How can a small protein cover an oily patch of helix when charged side chains lie in and around it? Burying nonpolar surface generally favors binding, but burying a charge without a partner is costly. That is the problem posed by this site on a winged helix-turn-helix transcriptional regulator from Hyphomicrobiales. The binder is a nanobody, numbered sequentially along its chain. Every structure here is computed, and calculation rather than experiment decides whether a substitution helps, harms or spares binding.

Target, possibly one domain of the protein: MIPNDIFKALADPTRRAIFEKLASGSMNAVTLRQGMEISQPAMSQHLSVLRNAKLVREERQGRFVNYEVDPEGLALIAEWLAKYRAYWPARIDALKSLLRDMDQ

Starting nanobody: QVQLQESGGGLVQPGGSLRLSCIASGRIDSSYFMGWFRQVPGKERTFVSGILLSDDSTYYVNSVKGRFTISRDRAKNTVYLQMNSLKPEDTAVYYCAALSLRSLELYWGQGTQVTVSS

Co-folded model of the target and the binder:
Amino acid sequence: MIPNDIFKALADPTRRAIFEKLASGSMNAVTLRQGMEISQPAMSQHLSVLRNAKLVREERQGRFVNYEVDPEGLALIAEWLAKYRAYWPARIDALKSLLRDMDQ
Amino acid sequence: QVQLQESGGGLVQPGGSLRLSCIASGRIDSSYFMGWFRQVPGKERTFVSGILLSDDSTYYVNSVKGRFTISRDRAKNTVYLQMNSLKPEDTAVYYCAALSLRSLELYWGQGTQVTVSS
């Protein structure tokens, strides 16, 4: 199921921080790295994991590449929550827990 | 807390159009993904379309692409679904939904009936 890829992508605190920054607006990788103590190759790997999970996408803006939240991934999350809340509350709670840690 | 109220449903002939509205109130901000689900009796709710409030980016399921358009009015805290070229298969209760990107809480409106029949 696609939600397992999303769950694994957001298990990492750095990827959750990247996702939260992008939830506020699109930005390039240099801007994303500001305030984070990670290398450019590490950022590139995190963005690749988020992109493969359909949580983040690239958008060309002139000669620059910006990153933004991918509404397809959000639709998948919303549909999963709507469908499985009654059947699998523990898995829903685990995903919510991982995302709540974005505030820490 | 987010409160959602739909309006705009009704009875329409095949090929017709309707515009649904969803007014949002409470603690809603740009970190929300808002949109529409629909439900046929005896089946689960399925996603139709959504709009990300931070940048107005949108997503549609394939069955409605080219016929439905989601949009919003920032000043009125309202999301719209323009439904054109309606088919009997579009008959359902349409629910406005709001997903918080921060908490993964999913909020629902009460639903509005759309019936497409000749």

Each mutant is built from and compared with the current lead, the best design so far, which at first is the starting nanobody.

## Position 52

Q: Does L to A at position 52 do anything to predicted binding?

A: Yes, it weakens it greatly. In CDR2, the binder's L52 rests against the target's V69 and L74. Alanine cannot reach as far, and this design may need that nonpolar contact, though the mutant gives no reliable pose to inspect.

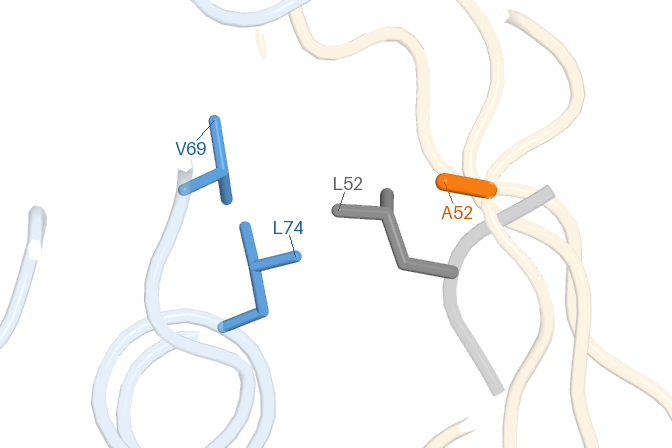
L to A at position 52 beside target V69 and L74, with the old side chain gray, the new one orange and target residues blue. The close-ups each come from a single predicted structure, whose polar contacts are dashed; the text counts only contacts that most of the models share.

## Position 33

Q: Is the mutant with F to I at position 33 predicted to bind more strongly or more weakly?

A: Far more weakly, and its placement is uncertain. F33 in CDR1 covers the target's P71, L74 and A75. Isoleucine is also nonpolar, but its smaller, branched shape probably cannot replace a flat ring.

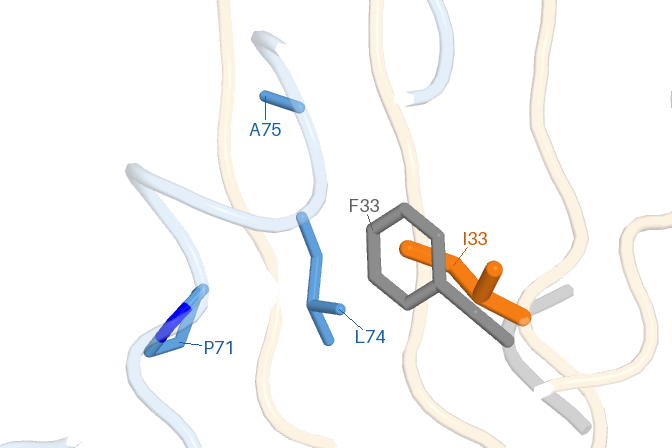
F to I at position 33, with target P71, L74 and A75.

## Position 59

Q: What does Y to F at position 59 do to predicted binding?

A: It impairs it severely, leaving no dependable pose. Y59 in CDR2 lies against the target's P71, E72 and A75. Only a hydroxyl is removed, and tyrosine shows no hydrogen bond to the target, so the contacts do not explain the loss.

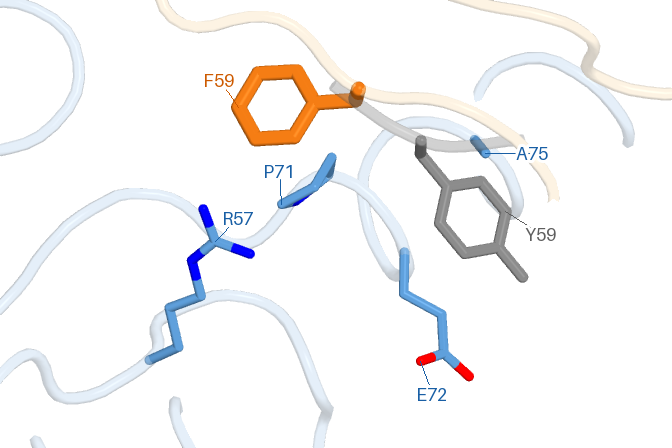
Y to F at position 59, with target R57, P71, E72 and A75.

## Positions 52 and 104

Q: Do L to A at position 52 and L to F at position 104 together affect predicted binding?

A: Yes, they weaken it sharply. The binder's L52 contacts the target's V69 and L74, while its L104 in CDR3 contacts the target's I77, L95 and L99. The mutant cannot be placed with confidence. Alanine alone is already damaging in this design, so little can be concluded about phenylalanine.

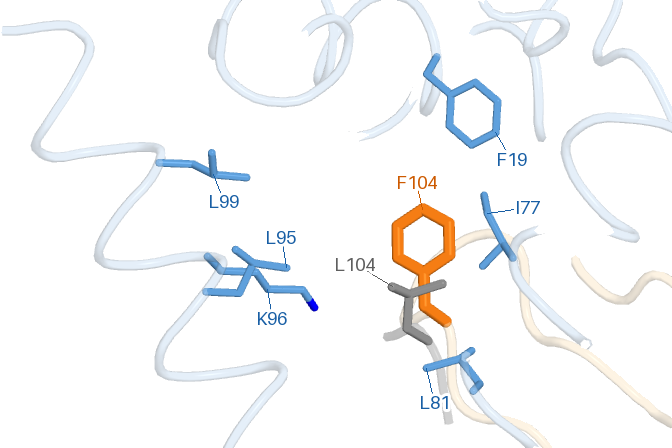
L to F at position 104, with target F19, I77, L81, L95, K96 and L99.

## Position 57

Q: Does S to W at position 57 give a stronger or a weaker predicted binder?

A: A much weaker one, with no trustworthy pose. The binder's small S57 in CDR2 sits against the target's P71. Aromatic rings often stack well on proline, but there may be too little room here for tryptophan.

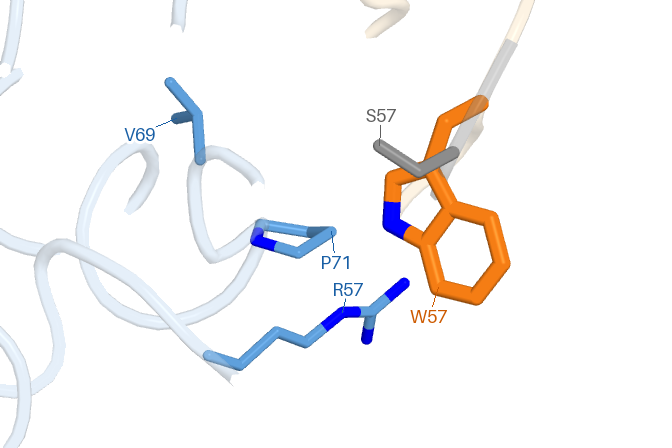
S to W at position 57, with target R57, V69 and P71.

## Position 106

Q: What does L to T at position 106 do to predicted binding?

A: It impairs it badly. L106 in CDR3 meets the target's helix at L81 and A82. Threonine is shorter and more polar, so it probably covers this oily surface poorly, although its contacts cannot be reliably modelled.

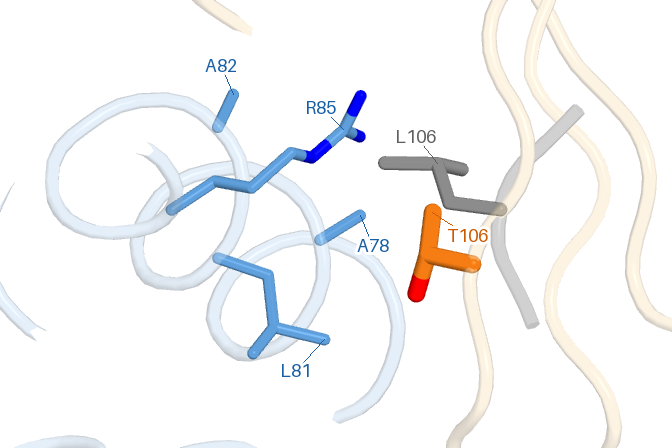
L to T at position 106, with target A78, L81, A82 and R85.

## Position 106 again

Q: Does L to F at position 106 change predicted binding?

A: Yes, it weakens it greatly, and no clear pose emerges. Phenylalanine keeps the nonpolar character that leucine offers the target's L81 and A82, but is larger and flatter. Together with threonine, this suggests that the spot selects for leucine's size and shape.

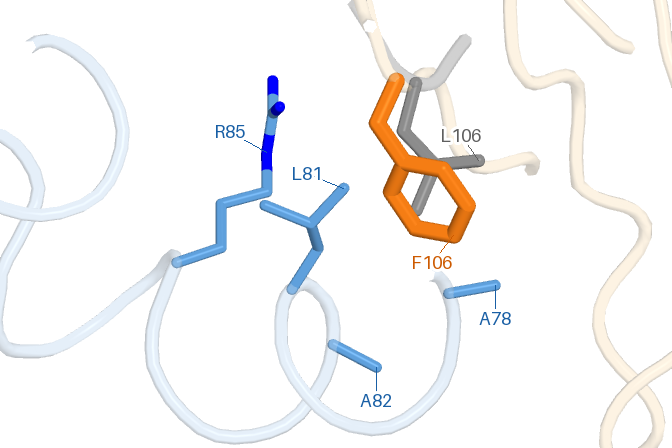
L to F at position 106, with target A78, L81, A82 and R85.

## Position 33 again

Q: Which better describes F to W at position 33, stronger or weaker predicted binding?

A: Much weaker, without a credible pose. The larger ring may not fit where phenylalanine meets the target's P71, L74 and A75. Since isoleucine also fares badly, neither oiliness nor aromaticity alone seems sufficient.

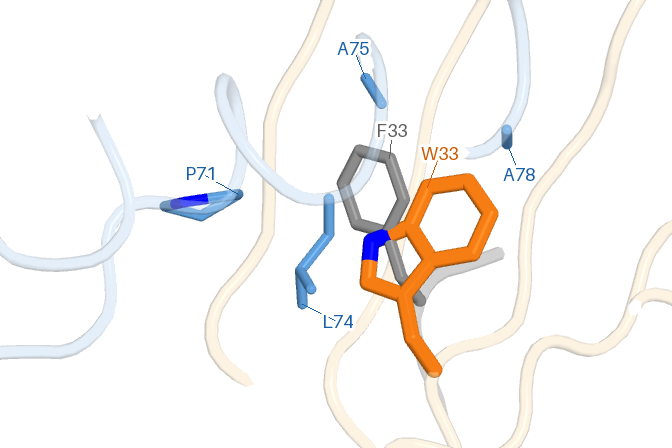
F to W at position 33, with target P71, L74, A75 and A78.

## Positions 55 and 59

Q: What do D to W at position 55 and Y to D at position 59 do to predicted binding?

A: They impair it. In CDR2, tryptophan removes a negative charge near the target's E68 and settles on its G25 and S26 loop. Aspartate at 59 keeps contact with the target's P71 but gives up E72 and A75. Hydrogen bonds also appear from binder S57 to target R57 and from binder R102 to target S24.

Losing the tyrosine ring and putting an acid near the target's E72 may outweigh those gains, but the two substitutions cannot be judged separately. The starting nanobody remains the current lead.

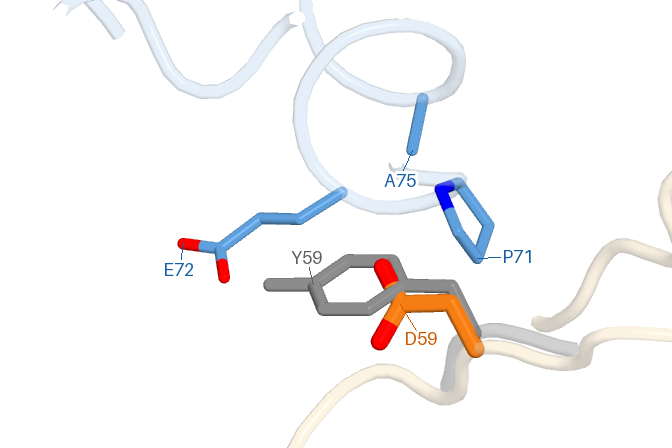
Y to D at position 59, with target P71, E72 and A75.

## Position 102

Q: Does R to H at position 102 do anything to predicted binding?

A: Yes, it strengthens it. R102 in CDR3 forms salt bridges with the target's E20 and D103. Histidine gives these up and simply rests against E20, while the binder's neighboring L101 gains contact with the target's V69.

Exposed salt bridges often contribute little, because water solvates the separate charges well. A more compact side chain may also let the loop seat better. This mutant becomes the current lead.

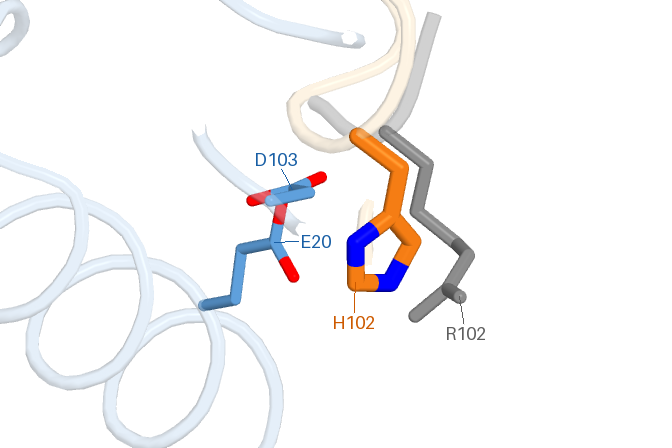
R to H at position 102, with target E20 and D103.

## Position 99

Q: Is the mutant with Y in place of L at position 99 a stronger or a weaker predicted binder?

A: A far weaker one, with an unresolved pose. In the current lead, this CDR3 leucine only grazes the target's L74, I77, A78 and L81. Light contact need not mean spare room, and tyrosine may crowd this patch or bury its hydroxyl without a partner.

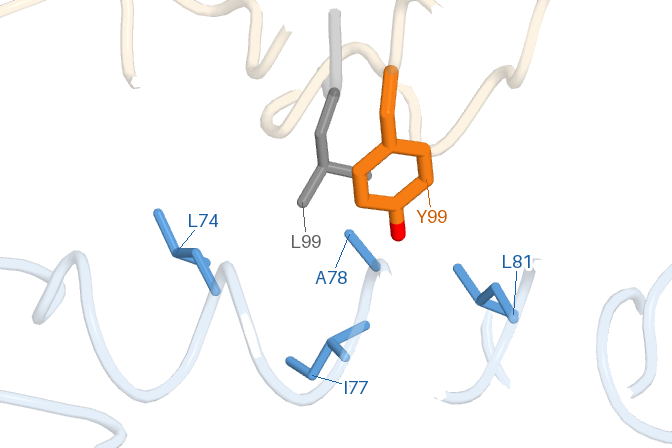
L to Y at binder position 99, with target L74, I77, A78 and L81.

## Position 58

Q: What does T to K at position 58 do to predicted binding?

A: It leaves it about unchanged. Both residues at this CDR2 position merely brush the target's P71, so the new charge probably stays in water. The binder's framework E44 loses contact with the target's K83 at no evident net cost. The substitution is not kept.

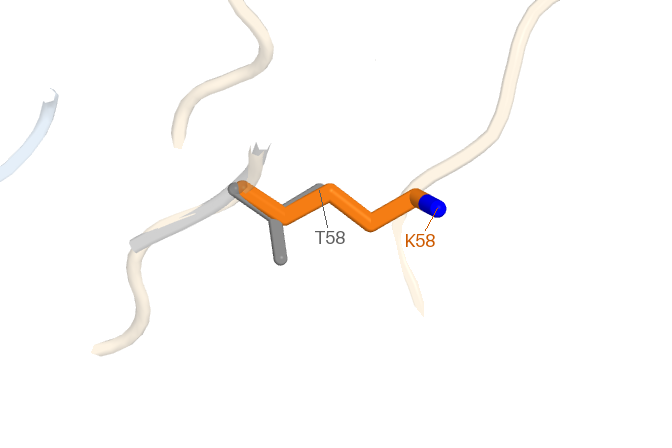
T to K at position 58, with no target residue close enough to be drawn.

## Position 30

Q: Does S to F at position 30 affect predicted binding?

A: Yes, it weakens it drastically, and no convincing pose remains. S30 in CDR1 hardly reaches the target's A23, so lost contact is an unlikely explanation. A bulky ring might instead disturb the loop.

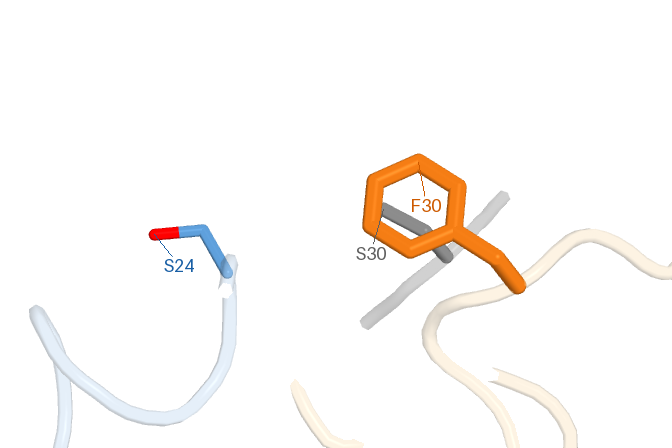
S to F at position 30, with target S24.

## Position 31

Q: Does S to I at position 31 make for stronger or weaker predicted binding?

A: Much weaker, and the mutant's position on the target is unclear. S31 in CDR1 also just skims the target's A23. A branched, oily side chain may be too bulky for this edge of the site, though the sparse contacts do not settle the cause.

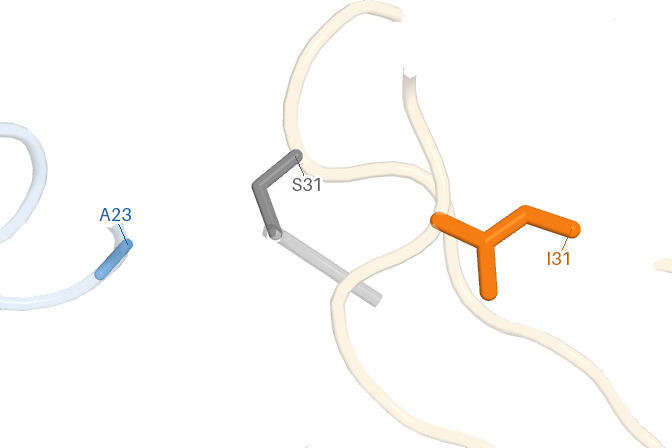
S to I at position 31, laid onto the earlier design's pose, with target A23.

## Position 55

Q: What does D to T at position 55 do to predicted binding?

A: It enhances it. Aspartate holds a negative charge near the target's E68, whereas neutral threonine lightly touches G25, S26 and E68. Binder S57 also gains a hydrogen bond to target R57.

Relief of charge repulsion is the likely reason. Tryptophan removes that charge too, but its bulk or the accompanying substitution at 59 may mask the benefit. The current lead now carries T55 and H102.

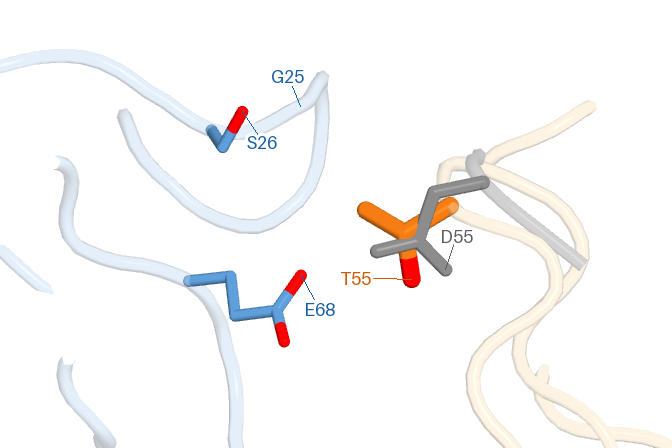
D to T at position 55, with target G25, S26 and E68.

## Positions 52 and 104 again

Q: With T55 and H102 in place, do L to A at position 52 and L to F at position 104 change predicted binding?

A: Yes, they strengthen it, and both are kept. Alanine retains only faint contact with the target's V69 and L74. In the current lead, L104 lies on the target's L95 and K96, but phenylalanine instead reaches L10, F19 and I77, a nonpolar cluster well suited to an aromatic ring. The binder's framework F47 trades its backbone hydrogen bond to the target's E79 for packing against it.

The new ring contacts may outweigh the loss at 52, but neither substitution is tested alone in this background. The same pair is very damaging in the starting nanobody, so its value appears to depend on T55, H102 or both.

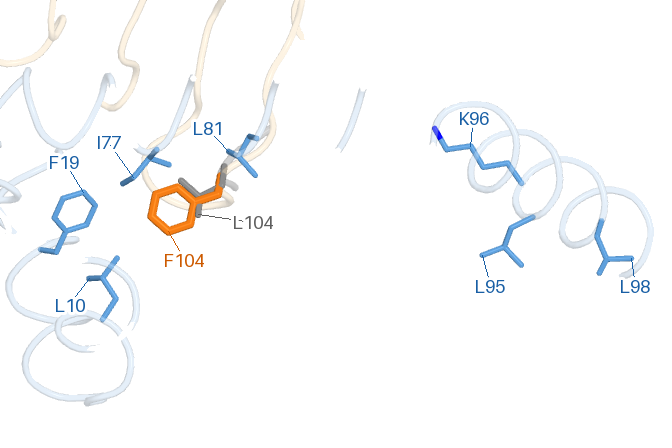
L to F at position 104, with target L10, F19, I77, L81, L95, K96 and L98.

## The resulting design

The best design combines L to A at position 52, D to T at position 55, R to H at position 102 and L to F at position 104. Its interface is modelled with confidence, and it is predicted to bind far better than the starting nanobody.

Final sequence: QVQLQESGGGLVQPGGSLRLSCIASGRIDSSYFMGWFRQVPGKERTFVSGIALSTDSTYYVNSVKGRFTISRDRAKNTVYLQMNSLKPEDTAVYYCAALSLHSFELYWGQGTQVTVSS

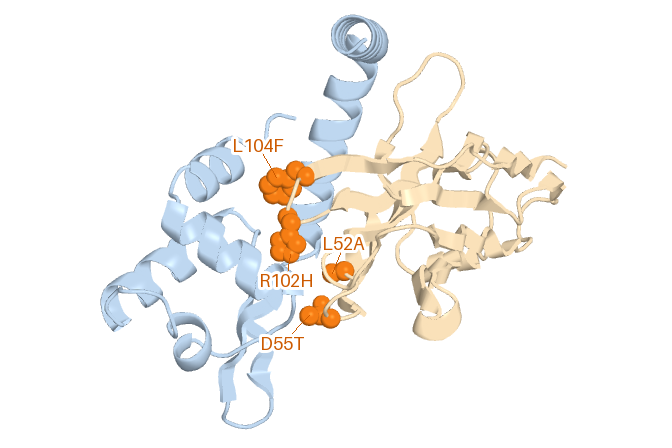
The whole final complex, with the target pale blue, the binder pale orange and the side chains that differ from the start as orange spheres.

## What this target wants

The predictions favor closely fitted nonpolar side chains along the target's helix from P71 to A82. The binder's F33 and Y59 cover one end, with L99 and L106 further along, and every replacement tried at these positions fares worse. Framework F37, F47 and W108 extend that surface, though they are untested. The binder's L101 and F104 reach the oily region around the target's F19, with F104 favored alongside A52 in the design that already has T55 and H102.

At the rim, the predictions favor modest, polar side chains: threonine at 55 near the target's E68, histidine at 102 against its E20, and serine at 30, 31 and 57. In the final model, binder S31 donates or accepts a hydrogen bond at target S24. Position 58 tolerates lysine without gain. The predictions argue against an acid beside the target's E68, bulky replacements for those serines, and changes in size or shape at binder positions 33, 59, 99 and 106.